The target was a four-helix bundle protein from Bacteroidota. Its site was a mostly helical surface on which aliphatic and aromatic side chains lay beside a group of acidic ones. None of the binders described here was made or assayed, and both structures and binding effects are predictions.

Target sequence: MRICNLQYLPLHDGTRTTGRLKKYAYRIVKLTDALPNSMVSKIIKGQIIRAGFSAAANYRSACKGYTKKAFASKLAIAFEEIDESVFWLEVIVDIKLVSFTRVELLIREGEELTKILAQSLITANKAAPLRKG

Starting minibinder, 91 residues: MTEEEKEDEEFLDKLASVIMSSRNVRFAAEVLVIIKKFIAKKGLASDGVDYSKFNLEEILNRPRLKKPLTEEQEKELEELEKESEELIKKQ

This is the structural model for those sequences.
């Protein structure tokens, strides 16, 4: 498979993904309102909220970068943060803090966003060759 | 509240703070396991949650946790586990 034109990722696609990441972070906040008041739940809440908003903020920052190196650097951070947020959703399900059916759609969105950011990172890293000969 | 109870609460607050400042999910998960074990062994489940029902240790085997700990993080975990054991011995 060839990905020879991905270095021209449009900023408008970045705007759509920025919006999805922001909405995802807000949905995390809504989910965490349903968590019990246990110490373990409070810790998970703090971690997943931080990771969700950090993913959105770093992706938005990546889209505002002027170099492919700056874009890739911030995108890598956003990828790690979205992946962490999905991990915490899996923990929430595993220890049954809320029902799986309540979390299922959020997990699917998190996994989809993870794939989008992973693909964008692969593309950004391949699309940063030195043109100066 | 007793001096022991104050020490236990301060230690749990320290563990929560350490997790909140960490950017390594493996490290955060390891500290969460320490918290769960400490609460269970000290009998501190005052919030009505039975932590013995959850196998949090299993999450450490998840593929998402492949990123290794730094030497500094490994040392910090060792120190936290030792502190946990010392506080448990006081009961």
């Amino acid at each position: 498979m060839r990905i020879c034109n991905l270095q021209y990722l449009p900023l408008h696609d970045g705007t759509r993904t920025t919006g999805r990441l922001k909405k995802y972070a807000y949905r995390i906040v809504k989910l965490t309102d349903a968590l019990p008041n246990s110490m373990v739940s409070k810790i998970i809440k703090g971690q997943i909220i931080r990771a969700g908003f950090s993913a959105a903020a770093n992706y938005r920052s990546a889209c505002k970068g002027y170099t492919k190196k700056a874009f890739a650097s911030k995108l890598a951070i956003a990828f790690e943060e979205i992946d962490e947020s999905v991990f915490w959703l899996e923990v929430i399900v595993d220890i049954k803090l809320v029902s799986f059916t309540r979390v299922e759609l959020l997990i699917r969105e998190g996994e989809e966003l993870t794939k989008i950011l992973a693909q964008s990172l692969i593309t950004a890293n391949k699309a940063a060759p030195l043109r100066k000969g | 509240m007793t001096e022991e109870e104050k020490e236990d609460e301060e230690f749990l607050d320290k563990l929560a703070s350490v997790i909140m400042s960490s950017r390594n999910v493996r490290f955060a998960a390891e500290v969460l396991v320490i918290i769960k074990k400490f609460i269970a062994k000290k009998g501190l489940a005052s919030d009505g949650v039975d932590y013995s029902k959850f196998n949090l240790e299993e999450i450490l085997n998840r593929p998402r946790l492949k990123k290794p700990l730094t030497e500094e993080q490994e040392k910090e975990l060792e120190e936290l586990e030792k502190e946990s054991e010392e506080l448990i011995k006081k009961q």

In the starting model, binder helix 1 lay against target Met39, Ile43 and Gln47, and helix 2 against Glu84, Phe87 and Trp88. Helix 3 and the binder's loops reached target Val40, Phe87, Val91 and Ile95, along with the acidic Asp83, Glu90 and Asp94. Each candidate carried one substitution and was compared with its parent, the best design up to that point.

Leu32→Phe, in binder helix 2, was evaluated for its effect on binding, and the prediction was unfavorable. Leucine had rested on target Trp88, while phenylalanine also reached Val40, Ile44 and Val91. Binder Lys67 gained a salt bridge to target Glu80, but binder Ala28 lost Trp88. The larger ring may have displaced the helix, touching more surface while fitting it less well.

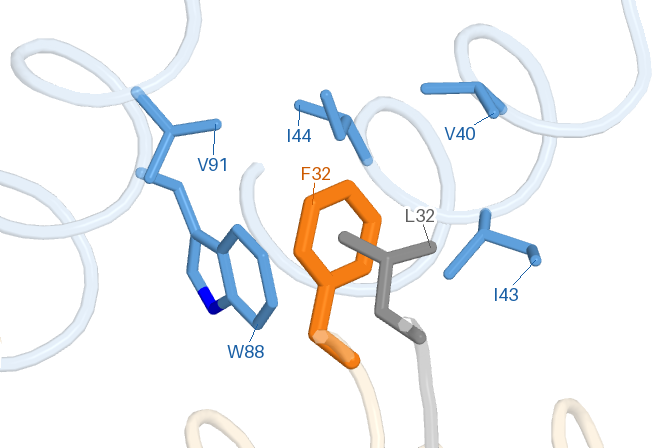
Leu32→Phe is shown near target Val40, Ile44, Trp88 and Val91, with the old side chain gray, the new one orange and target residues blue. Dashes in these pictures mark polar contacts in a single prediction; the discussion ignores those that don't recur across predictions.

Asp47→Met, in a binder loop, was expected to weaken the complex greatly. Aspartate had sat against target Ser38, and with methionine the binder could not be placed reliably. A short polar side chain probably suited this serine-bearing loop better than a long nonpolar one.

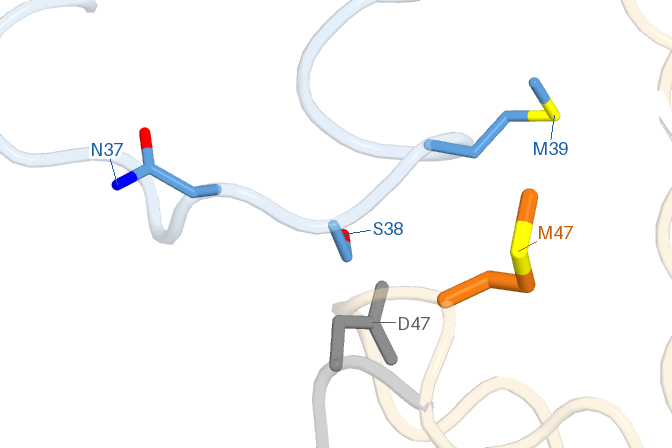
Asp47→Met is overlaid on the parent's pose beside target Asn37, Ser38 and Met39.

Predicted binding after Ala28→Phe, in binder helix 2, was weaker. Phenylalanine kept alanine's contact with target Trp88 and added Ile43, so the contacts alone did not explain the decline. The space beside the tryptophan may have been too tight for a rigid ring.

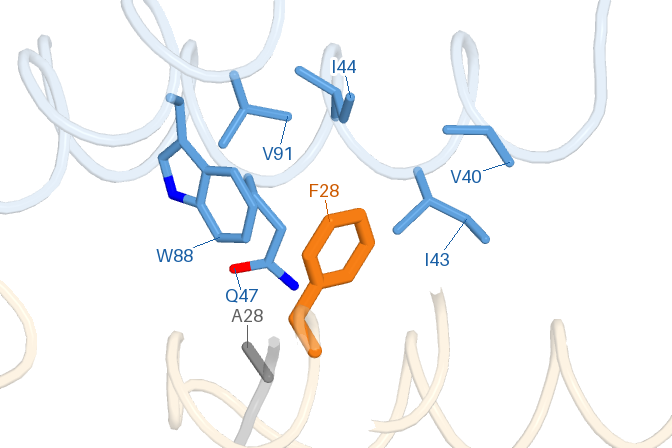
Ala28→Phe is shown with target Ile43, Ile44, Gln47 and Trp88.

For Ala28→Tyr, at the same binder position, the computed verdict was strongly unfavorable. Where alanine had fitted against target Trp88, tyrosine gave no dependable arrangement of the complex. It presumably shared phenylalanine's problem of bulk and added a hydroxyl that is costly to bury without a partner.

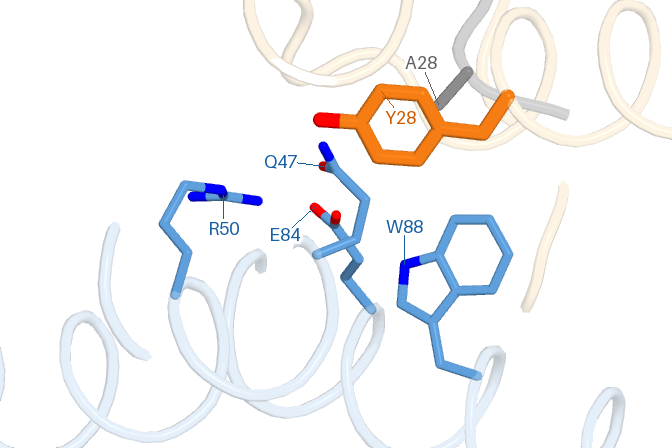
Ala28→Tyr is shown with target Gln47, Arg50, Glu84 and Trp88.

Ile19→Asp, in binder helix 1, was expected to destabilize the complex severely. Isoleucine had lain against target Ile43 and Gln47, with a backbone hydrogen bond to the latter. The candidate's docking was uncertain, but exchanging a branched hydrocarbon for a carboxylate would plausibly remove packing and put charge against a nonpolar surface.

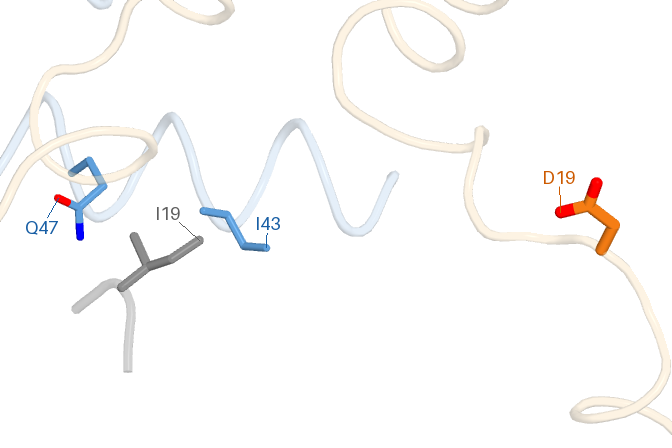
Ile19→Asp is overlaid on the parent's pose next to target Ile43 and Gln47.

Modelled binding after Leu12→Glu, also in binder helix 1, was much weaker. Leucine had covered target Met39, whereas the glutamate candidate found no well-defined position. Methionine offers a charged group little in return for shedding water, which likely explained the preference for leucine.

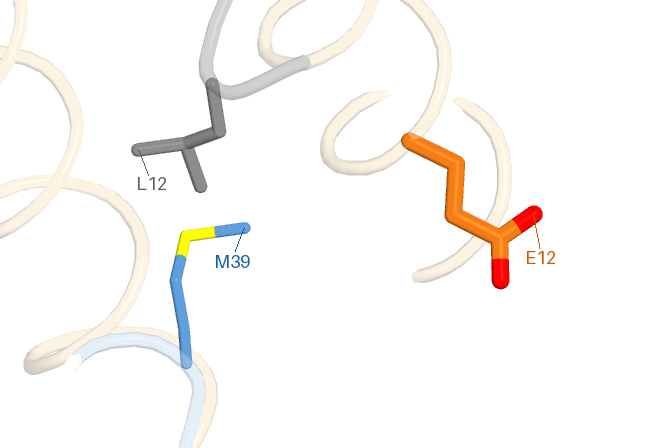
Leu12→Glu is overlaid on the parent's pose next to target Met39.

Phe54→Met, in a binder loop, drew a strongly unfavorable prediction. The ring had leaned on target Ile95, and no trustworthy complex emerged without it. Hydrophobicity alone seemed insufficient here, perhaps because a flexible methionine could not support the loop as a flat, rigid ring did.

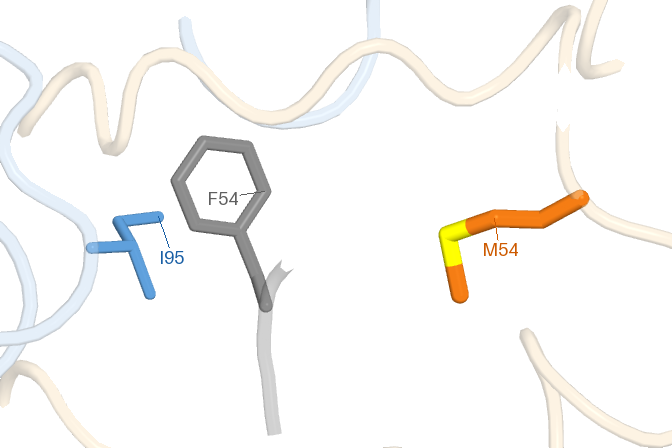
Phe54→Met is overlaid on the parent's pose beside target Ile95.

Leu32→Asp, in binder helix 2, was expected to weaken the complex substantially. Leucine's contact with target Trp88 gave way to a model too uncertain to interpret. Aspartate is roughly leucine's shape, so its charge was the likely liability among the target's nonpolar side chains. The starting design remained the parent.

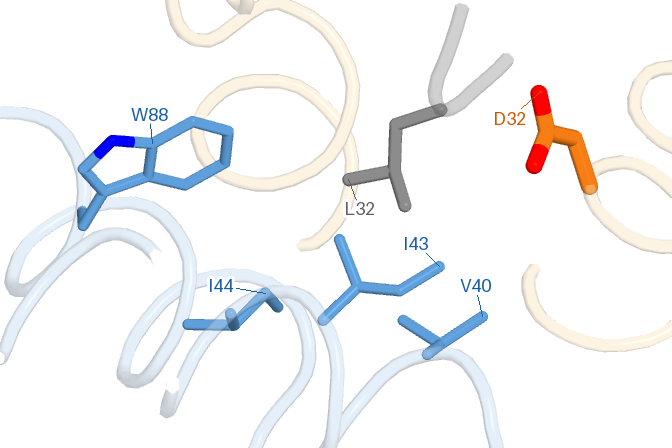
Leu32→Asp is overlaid on the parent's pose among target Val40, Ile43, Ile44 and Trp88.

Predicted binding after Arg62→Ser, in the binder loop following helix 3, was much stronger. Arginine had lain along target Glu90 and formed salt bridges with Glu90 and Asp94. Serine gave these up and settled against target Phe87. Exposed salt bridges often contribute little, since water competes for the charges and a long side chain must be immobilized. The smaller residue may have let the loop seat more closely on the aromatic ring. This candidate became the parent.

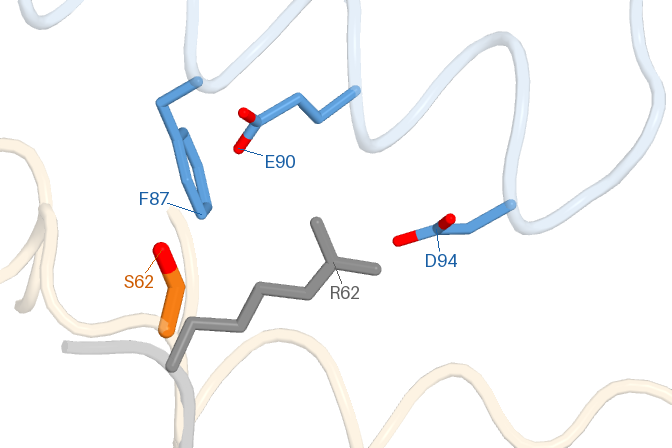
Arg62→Ser is shown with target Phe87, Glu90 and Asp94.

Glu58→Lys, in binder helix 3, was assessed on the new parent, and the computed effect was neutral. Glutamate had made no lasting contact, while lysine reached target Asp94 and formed a salt bridge. The attraction perhaps only repaid the cost of desolvating and ordering the lysine, and the substitution was not kept.

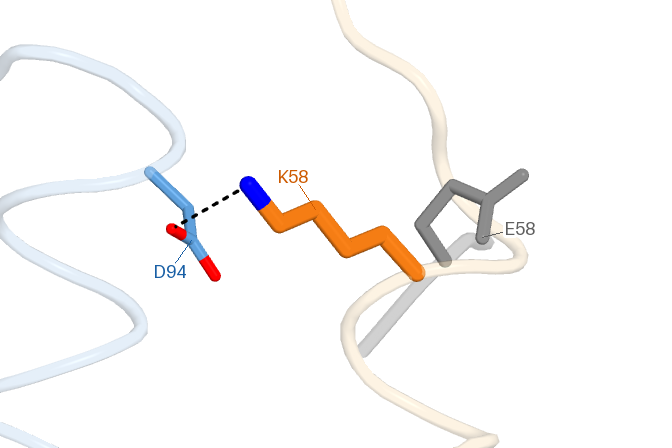
Glu58→Lys is shown beside target Asp94.

Ala29→His, in binder helix 2, was expected to weaken the complex sharply. Alanine's methyl group had met target Phe87, and histidine left the binding geometry unresolved. The helix probably approached that ring too closely to admit a larger, more polar side chain.

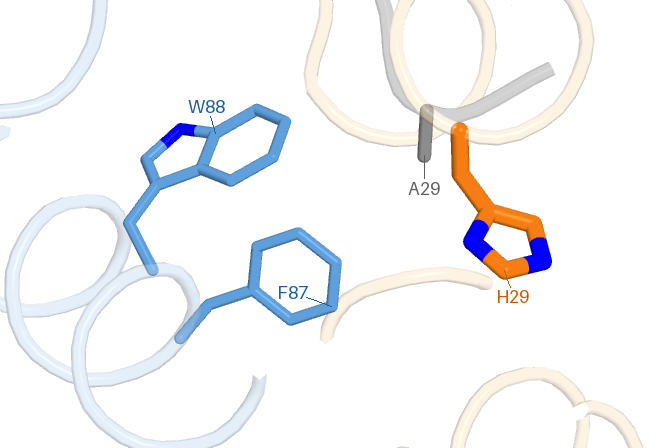
Ala29→His is shown with target Phe87 and Trp88.

Computed binding after Lys36→Leu, further along binder helix 2, was stronger. Lysine had lacked a steady partner, whereas leucine spanned target Val40 and Ile95. Elsewhere, binder Asp47 gained contact with target Pro36, binder Tyr51 with Ile95, and binder Phe54 with Lys96, although binder Leu32 lost target Val40 and Ile43. Leucine appeared to extend the hydrophobic interface over a patch that lysine had left unused. It was carried forward together with Ser62.

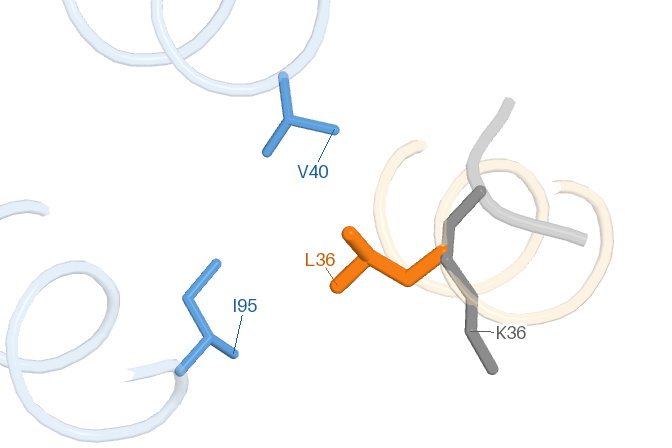
Lys36→Leu is shown with target Val40 and Ile95.

For Asp13→Leu, in binder helix 1, the prediction was neutral. Aspartate had only grazed target Met39, and leucine made fuller contact. Since binder Leu12 already covered that methionine, further nonpolar surface may have had little to add. The parent kept Asp13.

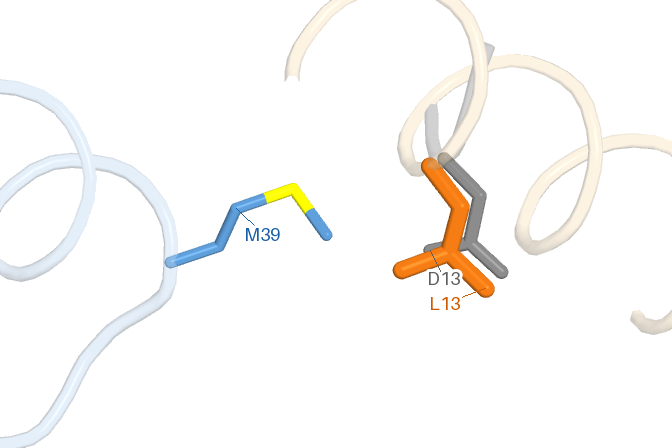
Asp13→Leu is shown beside target Met39.

Leu65→Glu, in the binder loop following helix 3, was expected to weaken the complex. Leucine had pressed against target Phe87, while glutamate merely brushed Asp83. Binder Ile59 also lost Phe87, and binder Lys66 lost its salt bridge to Asp83. Removing a hydrophobic anchor and bringing like charges together probably shifted the surrounding segment.

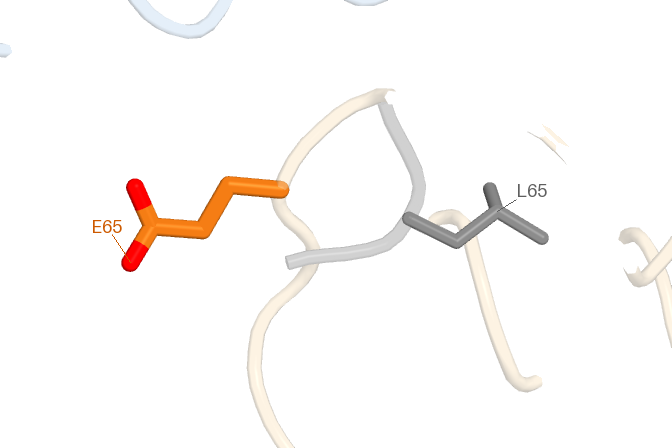
Leu65→Glu is shown with the parent binder overlaid on the candidate's pose.

Predicted binding after Ala28→Ile, in binder helix 2, was about the same. Isoleucine retained target Trp88 and added Gln47, but binder Ala16 lost its packing against target Ile43, as did binder Ile19 against Gln47. Gains and losses apparently cancelled. This parent thus tolerated an aliphatic branch where the starting design had fared worse with aromatic rings, but alanine was retained.

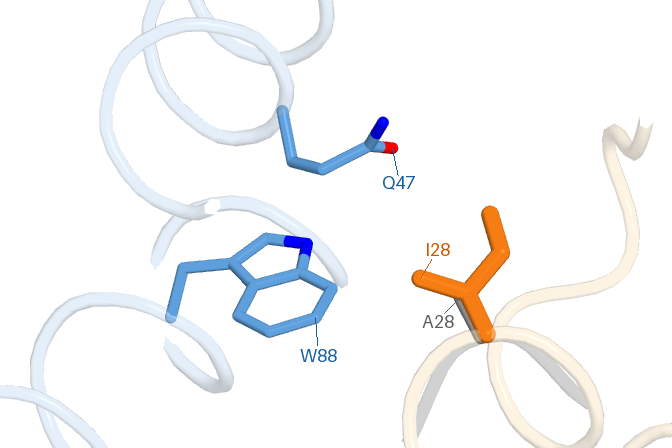
Ala28→Ile is shown with target Gln47 and Trp88.

Leu32→Asp was evaluated again in binder helix 2, now alongside Ser62 and Leu36, and the prediction was strongly unfavorable. In this parent, leucine touched target Ile44. Aspartate could be placed this time, but it lay against Trp88 instead. The similar outcome in both backgrounds suggested that improvements elsewhere could not pay for burying a charge here.

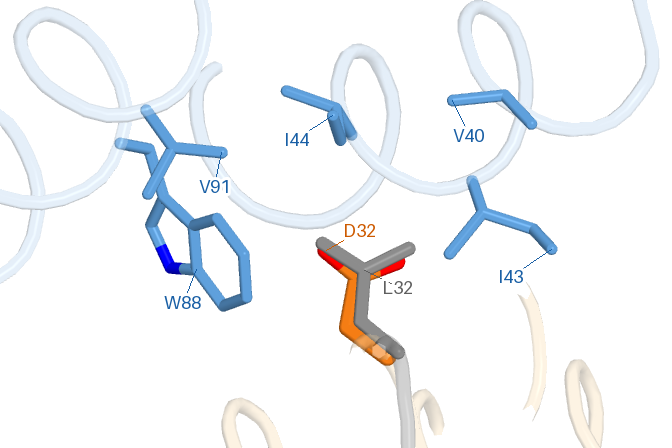
Leu32→Asp is shown among target Val40, Ile43, Ile44, Trp88 and Val91.

The best design overall combined Arg62→Ser and Lys36→Leu. It was predicted to bind far better than the starting design, and its interface was modelled with confidence.

Final sequence: MTEEEKEDEEFLDKLASVIMSSRNVRFAAEVLVIILKFIAKKGLASDGVDYSKFNLEEILNSPRLKKPLTEEQEKELEELEKESEELIKKQ

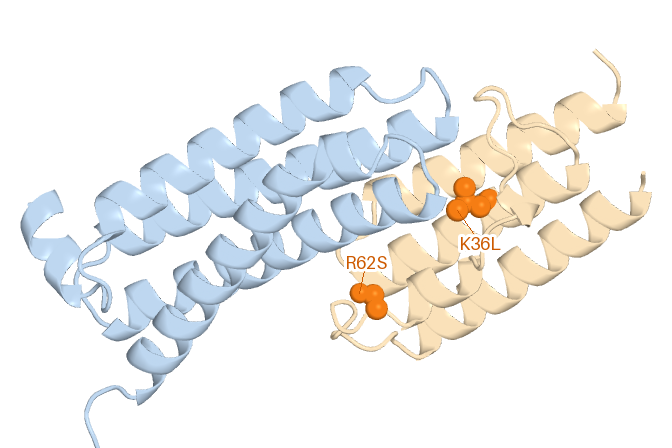
The final complex is shown with the target pale blue, the binder pale orange, and the side chains from Lys36→Leu and Arg62→Ser as orange spheres.

The predictions favored a binder that covered the target's nonpolar surface with side chains of matching size. Aliphatic residues served at binder Leu12 against target Met39, Ile19 against Ile43, Leu32 against Ile44, Leu36 against Val40 and Ile95, and Leu65 against Phe87. Binder position 54 did better with an aromatic ring than with methionine on target Ile95. Small residues suited the approaches to the target's rings, with binder Ala29 and Ser62 at Phe87, and Ala28 at Trp88, where isoleucine was also tolerated. Among polar contacts, binder Asp47 was preferred to methionine and hydrogen-bonded to target Ser38 in the final model. Binder Arg64 and Lys66 paired with target carboxylates, though neither was varied.

The changes to avoid, by these predictions, were acidic residues at binder positions 12, 19, 32 and 65, and rings at 28, 29 and 32. An added salt bridge to target Asp94 or extra packing on Met39 brought no clear computed benefit. What the models favored was close, uncrowded hydrophobic packing across the site, from target Met39 to Phe87 and Ile95.